# Mutating a minibinder against a bacterial THIF-type NAD/FAD binding fold protein

Target, a THIF-type NAD/FAD binding fold domain-containing protein: MQKKEEVIRQIEESKELHFAPSAKEYFGISLKKVRAIAQDKRIPVKEIEIAALEKGIIPLRYQRNIGTIGLKGQIKLLRSTVAVVGAGGLGGGAIELLARQGIGHIVIIDSDCFTEENLNRQLMSTEKSLGKYKAIIAAKRVKKINSAVTVTPGIKKITPENAHNLIKKAQVVVDGLDDLPSRFVVEKAARDLGIPFIYGAIAGFSGQLMTIFSKDAGLSSIFGPPGDLSVQGVELEMGNPSATPAMVMAWQVQEVIKIITGVGKPLRNRLLWFDGEEGTTGVIELEKTGNPGRKKEVKEVKDK

Starting binder: HKEHLTPEEIMAVRKRVHLLVFNGFQFPKTQEDYERLKELHRQINKALRENNGKEAMRVLDQIIQLVSRINAER

Computed backbone of the complex, before any changes:
Amino acid sequence: MQKKEEVIRQIEESKELHFAPSAKEYFGISLKKVRAIAQDKRIPVKEIEIAALEKGIIPLRYQRNIGTIGLKGQIKLLRSTVAVVGAGGLGGGAIELLARQGIGHIVIIDSDCFTEENLNRQLMSTEKSLGKYKAIIAAKRVKKINSAVTVTPGIKKITPENAHNLIKKAQVVVDGLDDLPSRFVVEKAARDLGIPFIYGAIAGFSGQLMTIFSKDAGLSSIFGPPGDLSVQGVELEMGNPSATPAMVMAWQVQEVIKIITGVGKPLRNRLLWFDGEEGTTGVIELEKTGNPGRKKEVKEVKDK
Amino acid sequence: HKEHLTPEEIMAVRKRVHLLVFNGFQFPKTQEDYERLKELHRQINKALRENNGKEAMRVLDQIIQLVSRINAER
Repeated sequence: MQKKEEVIRQIEESKELHFAPSAKEYFGISLKKVRAIAQDKRIPVKEIEIAALEKGIIPLRYQRNIGTIGLKGQIKLLRSTVAVVGAGGLGGGAIELLARQGIGHIVIIDSDCFTEENLNRQLMSTEKSLGKYKAIIAAKRVKKINSAVTVTPGIKKITPENAHNLIKKAQVVVDGLDDLPSRFVVEKAARDLGIPFIYGAIAGFSGQLMTIFSKDAGLSSIFGPPGDLSVQGVELEMGNPSATPAMVMAWQVQEVIKIITGVGKPLRNRLLWFDGEEGTTGVIELEKTGNPGRKKEVKEVKDK
Repeated sequence: HKEHLTPEEIMAVRKRVHLLVFNGFQFPKTQEDYERLKELHRQINKALRENNGKEAMRVLDQIIQLVSRINAER
């Protein structure tokens, strides 16, 4: 009997009848039983979960995902690789949610250690993690959340020379960065590789995000041409309240899920923005090719 | 333009203010420029809440001028 057939048999023997909140019946499999099969057969937890889903047996931890993305969607997530560049306020929260959602492989790229000023908003930070590498702490957190998720931490500063190699295995790249020059570096690498890049940024109570595919105008549609050099100015203390990065990173994770599963529409050439002080939000439509929407929007209002 | 903006005009101004102010906050070279942009942002939000179209357009012009100068120095 092939090892795969034996695994499937054990999954079928371990399935349990459950009821969704709608009272509809489904077959599920508990985490305890998934891990027992994985340990007994020396097969990764992720592979047991995929095999169960292929048989219509839902790992209980994912049951609340199924109504939104389906069994096939969950399998696609478990088979996917997502790179998160930066593990601070945006990236740390994104990593948490991606692990909970069941992204099969998370690549984490961050060279920094936690400092006290991170404690107000960076979800991976604790008083005990001060001075420790963000990428390592985030990787440990992922392992505690979901043993099916493979995590690859990289203590690396992203540069034009290493960006391609660091993200090349990913199907989607999440922007956890906090400076525009680095964002242009990663966007270019992702574009060259044909990988979508999910831009995000915050300032005070406000934020914005957009999904950038390789043929989209991307960051230049918002900011104009890439700056020639990093311009050094006085760092401004705009404030990063605890919730603002969480709002942006949660939307970024939704973009990841939509891209990988094909459910819904990514924010292509559409900048989602919010002003938390006013409680207002909207979408700014950007031109798809050649014309920066930021420039066009600015000129139209000025001319009135 | 000295009276009221339509709901569509208010939203158009809010979108433009977001682009100008959010991106302007990323590049101010001085604390004074940052504080001025922050104050102008507060002023235009107040004008839009009150539908004071004349004041909103006046403050918008000041925001455009400030952000244009900041970007020219970039």

The binder has three helices and 74 residues, so all higher residue numbers belong to the target. Helix 1 lies across the target's strands, with F22 against A201, I202, A203, S206, G207 and Q208, and H18 hydrogen-bonded to Q208. Helix 2 faces the target's acidic D275 and E278. All structures and binding outcomes here are computed, not measured.

## Round 1: R14N, F22H and Y34L

This variant is predicted to bind far less tightly than the starting design, which is retained. In helix 1, R14 originally rests on the target's T280 and F22 covers the strand surface, while Y34 in helix 2 meets L236, E237 and M238. The variant cannot be placed reliably. Putting polar histidine on a largely nonpolar patch may be costly, but the three effects cannot be separated.

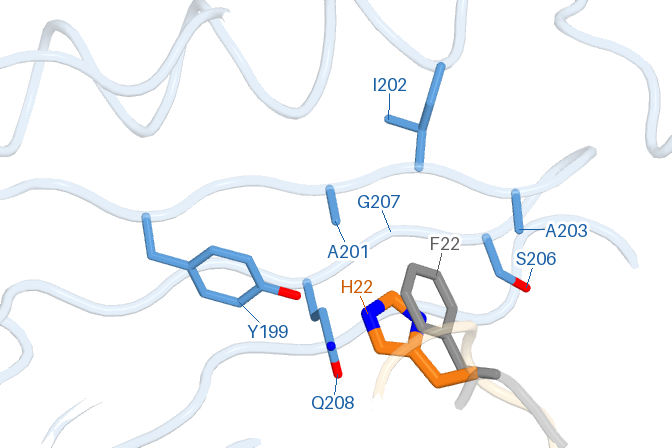
F22H overlaid on the earlier pose near A201, I202, A203 and Q208, with the old side chain gray, the new one orange and target residues blue. Each close-up shows one of several predicted models, with close polar atoms joined by dashes; some don't hold up in repeat predictions, and the text doesn't count them.

## Round 2: P28A

P28A seems to help predicted binding and is carried forward. This loop position gives up its contact with the target's L236, while binder R14 gains W273 and Q26 gains L180. Removing proline's backbone constraint may let the neighboring residues settle differently.

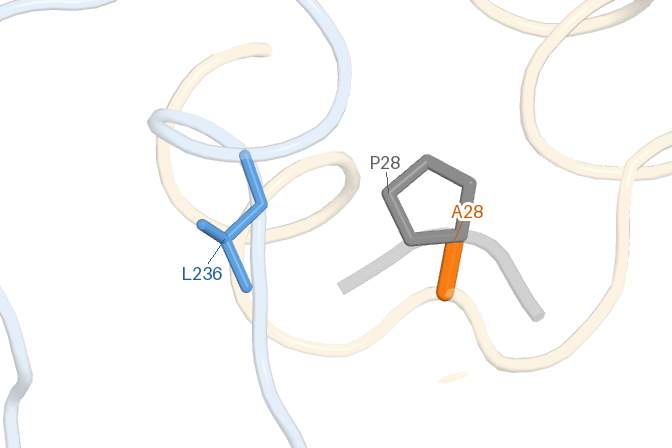
P28A beside the target's L236.

## Round 3: R14H, K15Y and L60F

If tested, this variant should fall far behind the best design so far, and it is dropped. Beforehand, R14 lies against the target's W273 and T280, and K15 touches W273, I284 and E297 while hydrogen-bonding to the V283 backbone. L60, in helix 3, grazes V298. No dependable binding mode remains. Rings may fit poorly where long, flexible side chains lay, though no single mutation can be blamed.

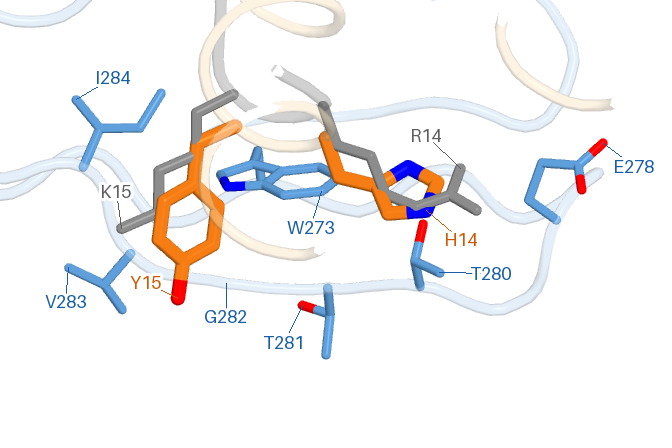
K15Y and R14H near the target's W273, T280, V283 and I284.

## Round 4: R16L

The R16L variant is predicted to bind about as tightly as the best design so far and is not kept. In helix 1, arginine touches the target's V298, whereas leucine also reaches E297 and V301. Binder R14 gains a salt bridge with E278. Leucine suits the valines chemically, but the added contacts bring no clear benefit.

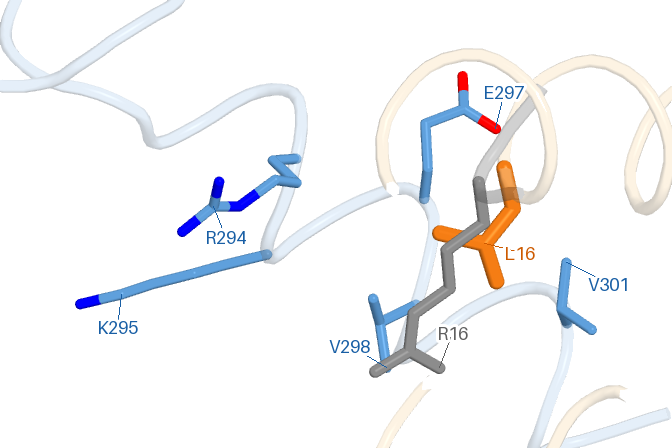
R16L near the target's E297, V298 and V301.

## Round 5: Q26T, Q31K and H41K

Together these mutations seem to help predicted binding, and all are kept. In helix 2, K41 replaces histidine's hydrogen bond to the target's D275 with salt bridges to D275 and E277. T26 keeps F223 but loses L180, and position 31 loses a faint contact with E237. Matching a positive charge to the acidic patch is a plausible explanation, though it is not isolated.

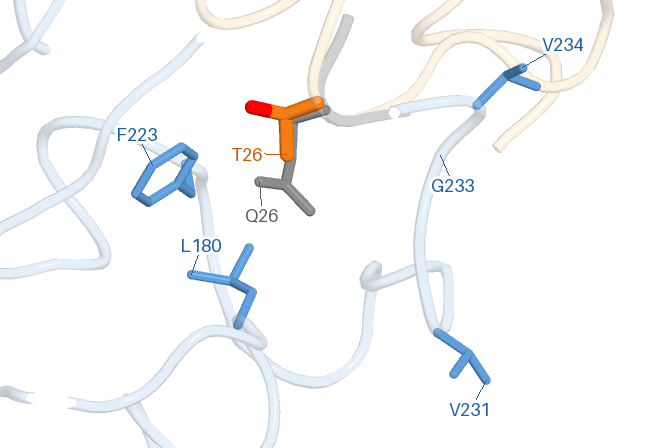
Q26T near the target's L180 and F223.

## Round 6: E55K

E55K should come out level with the best design so far and is set aside. Neither glutamate nor lysine at this helix 3 position makes lasting contact with the target, which may explain why reversing the charge matters so little.

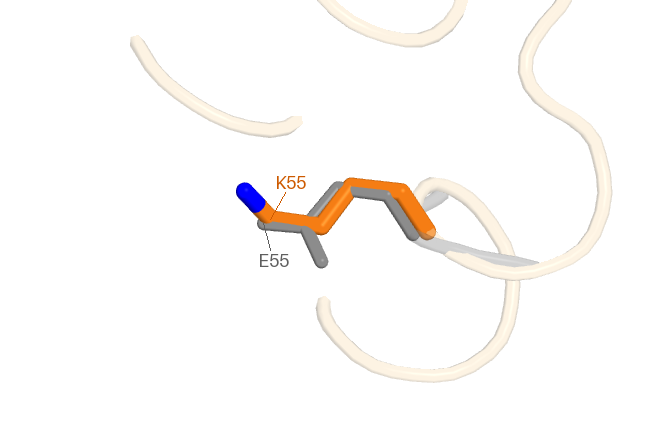
E55K, with no target residue close enough to draw.

## Round 7: V13I

The V13I variant is expected to bind about as tightly as the best design so far, and valine stays. In helix 1, V13 touches the target's V301, but the larger isoleucine does not hold that contact. It therefore appears to contribute little.

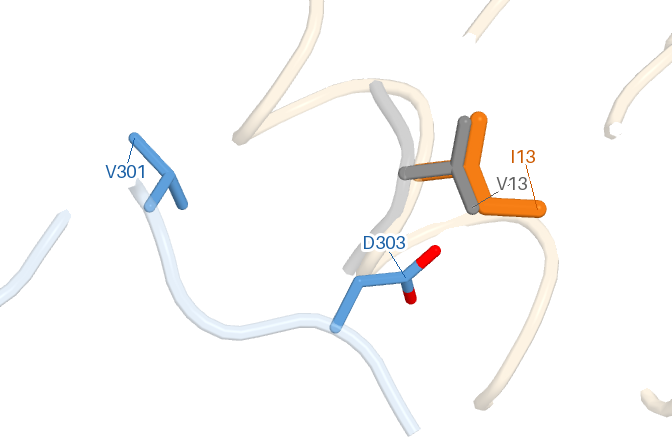
V13I near the target's V301 and D303.

## Round 8: F27Y

F27Y seems to hurt predicted binding and is rejected. At the end of helix 1, phenylalanine nestles among the target's L180, F223 and L229. Tyrosine keeps F223 and hydrogen-bonds to its backbone, but loses both leucines. The new bond apparently fails to repay the lost hydrophobic packing.

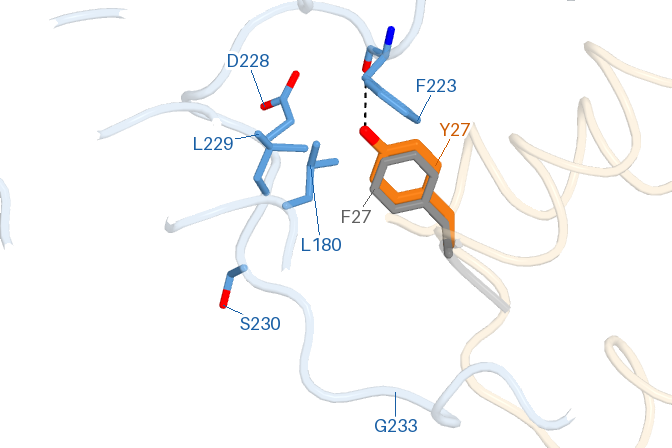
F27Y among the target's L180, F223 and L229.

## Round 9: K38L

K38L should come out ahead of the best design so far and is adopted. In helix 2, lysine has no persistent target partner, and leucine only brushes E277. Elsewhere, binder F22 gains S206, F25 gains A203 and Y34 gains E235. The benefit may be indirect, with leucine helping to seat these aromatic side chains.

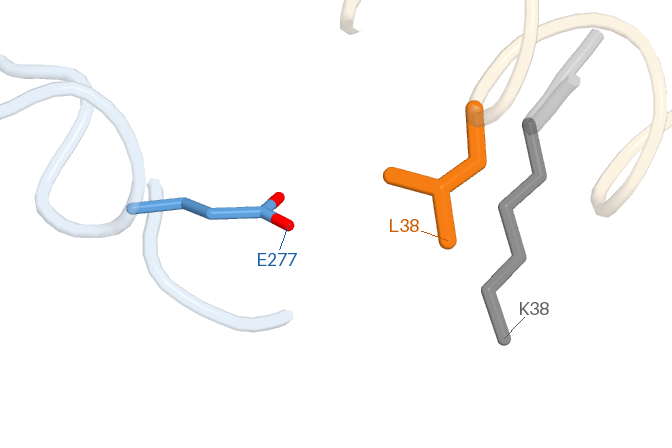
K38L beside the target's E277.

## Round 10: E8K, K15M and L20Y

This variant is predicted to bind less tightly than the best design so far and is discarded. Positions 8 and 20 stay clear of the target. M15 preserves contact with W273 and I284 but loses lysine's hydrogen bond to the V283 backbone, and the aromatic contacts gained in round 9 give way to others. Either change could contribute.

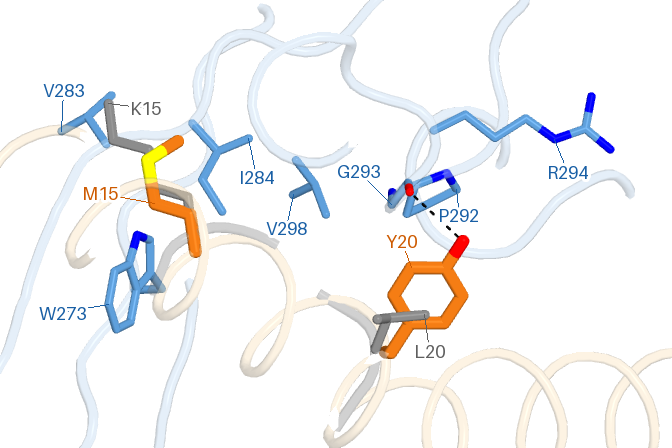
K15M and L20Y near the target's W273, V283, I284 and R294.

## Round 11: K41H, Q43A and I44V

These helix 2 mutations seem to hurt predicted binding and are not retained. Histidine returns position 41 to a hydrogen bond with the target's D275, giving up the salt bridges to D275 and E277. Binder R42 also loses E277. This supports a role for positive charge here, although positions 43 and 44, both off the interface, could affect the binder's own structure.

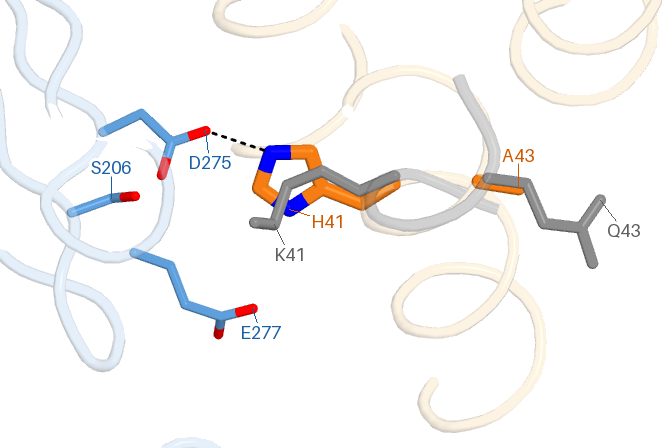
K41H and Q43A near the target's D275 and E277.

## Round 12: R16N, L19F and K41R

If tested, this combination should trail the best design so far, so it is dropped. R41 preserves lysine's salt bridges. N16 trades a salt bridge with the target's E300 for hydrogen bonds to the E297 and V298 backbone. F19 keeps I284 and exchanges V298 for I222 and R294. Meanwhile, binder F22 loses S206 and F25 loses A203, suggesting that helix 1 is seated less well.

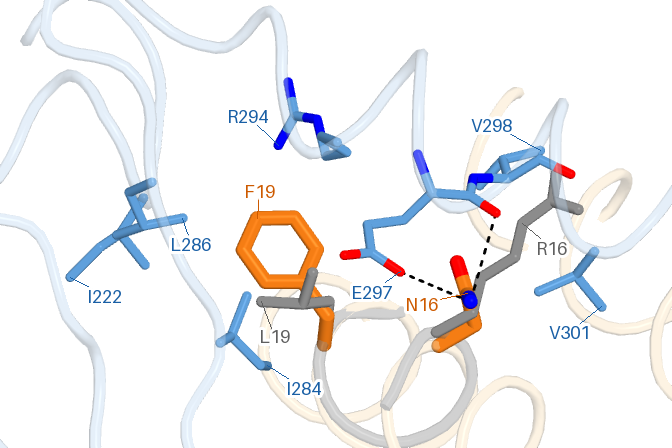
L19F and R16N near the target's I222, I284, R294, E297 and V298.

## Round 13: R16K, T26Q and A28V

This variant is expected to bind less tightly than the best design so far, which stands. K16 loses arginine's contacts with the target's V298 and E300, despite keeping its charge. Q26 only skims L180 and F223, where threonine rests against F223. V28 loses the backbone hydrogen bond that A28 by now makes with V234, perhaps because branching alters the loop. Any of these losses could matter.

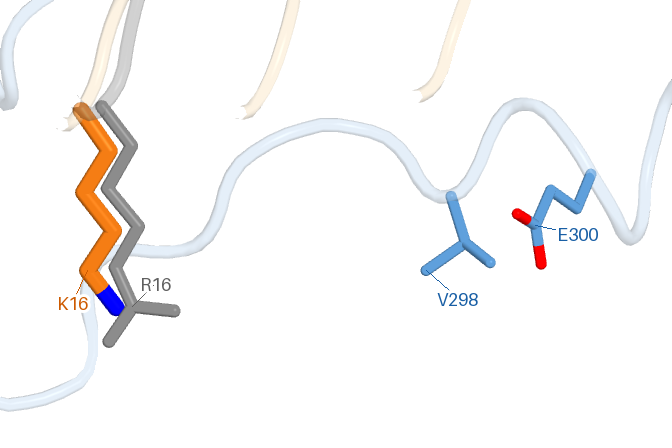
R16K near the target's V298 and E300.

## Round 14: L5F, R16L and E55K

This set seems to help predicted binding and is carried forward. L16 gives up the salt bridge to the target's E300 and lies against E297, V298 and V301. Binder L19 gains R294, while K15 loses W273. Positions 5 and 55 remain away from the target. R16L and E55K were each neutral in earlier designs, so the gain could reflect L5F, the combination or the changed background. The contacts do not decide.

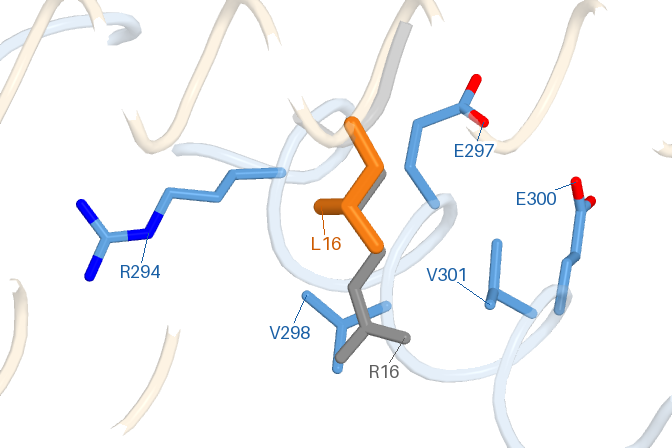
R16L near the target's E297, V298, E300 and V301.

## Round 15: I64L

I64L should finish level with the best design so far and is not adopted. In helix 3, isoleucine grazes the target's K302, and leucine grazes V298 as well. Such glancing contacts probably add little.

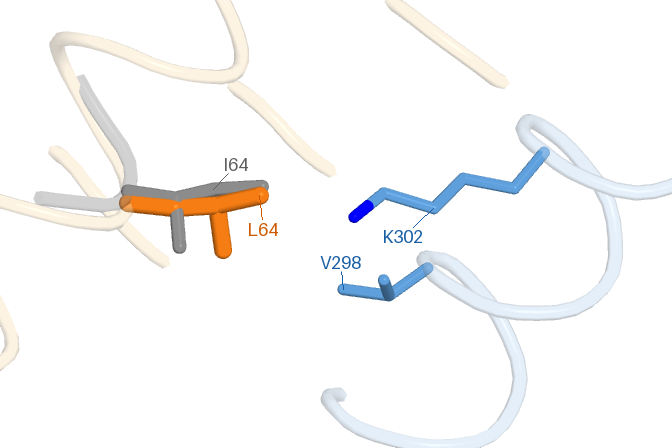
I64L near the target's V298 and K302.

## The final design

The best design overall comes from round 14 and carries L5F, R16L, Q26T, P28A, Q31K, K38L, H41K and E55K. It is predicted to bind far better than the start, with a confidently modelled interface.

Final binder: HKEHFTPEEIMAVRKLVHLLVFNGFTFAKTKEDYERLLELKRQINKALRENNGKKAMRVLDQIIQLVSRINAER

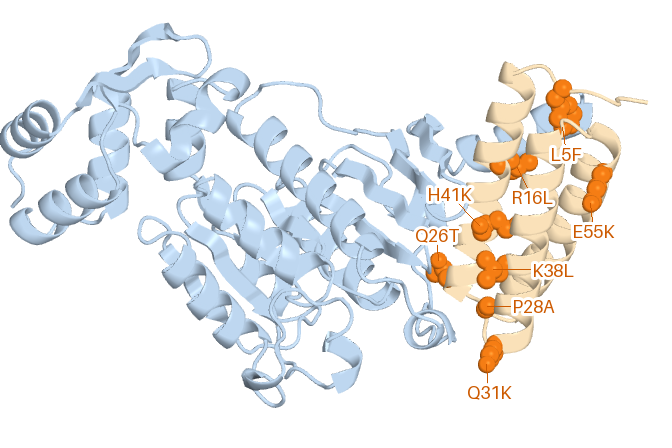
The final complex, with the target pale blue, the binder pale orange and side chains that differ from the start as orange spheres.

## What this target wants

The predictions favor nonpolar rings on helix 1: F22 over the target's A201–A203 and S206–Q208, F25 against A203, and F27 against L180 and F223. Long, basic side chains at 14 and 15, the hydrogen bond from H18 to Q208, and leucines at 16 and 19 accompany them in the best design. Alanine is favored over proline at 28, where the backbone meets V234.

On helix 2, the predictions favor leucine at 38, with Y34 against V234 and M238. Basic residues at 41, 42 and 49 complement the target's D275, E277 and E278.

The clearest single change to avoid is adding a hydroxyl to F27. Replacing R14, K15, F22 or Y34 also looks risky, though that evidence comes only from combined mutations. Extra contacts alone do not guarantee better predicted binding, especially when existing hydrophobic packing is lost.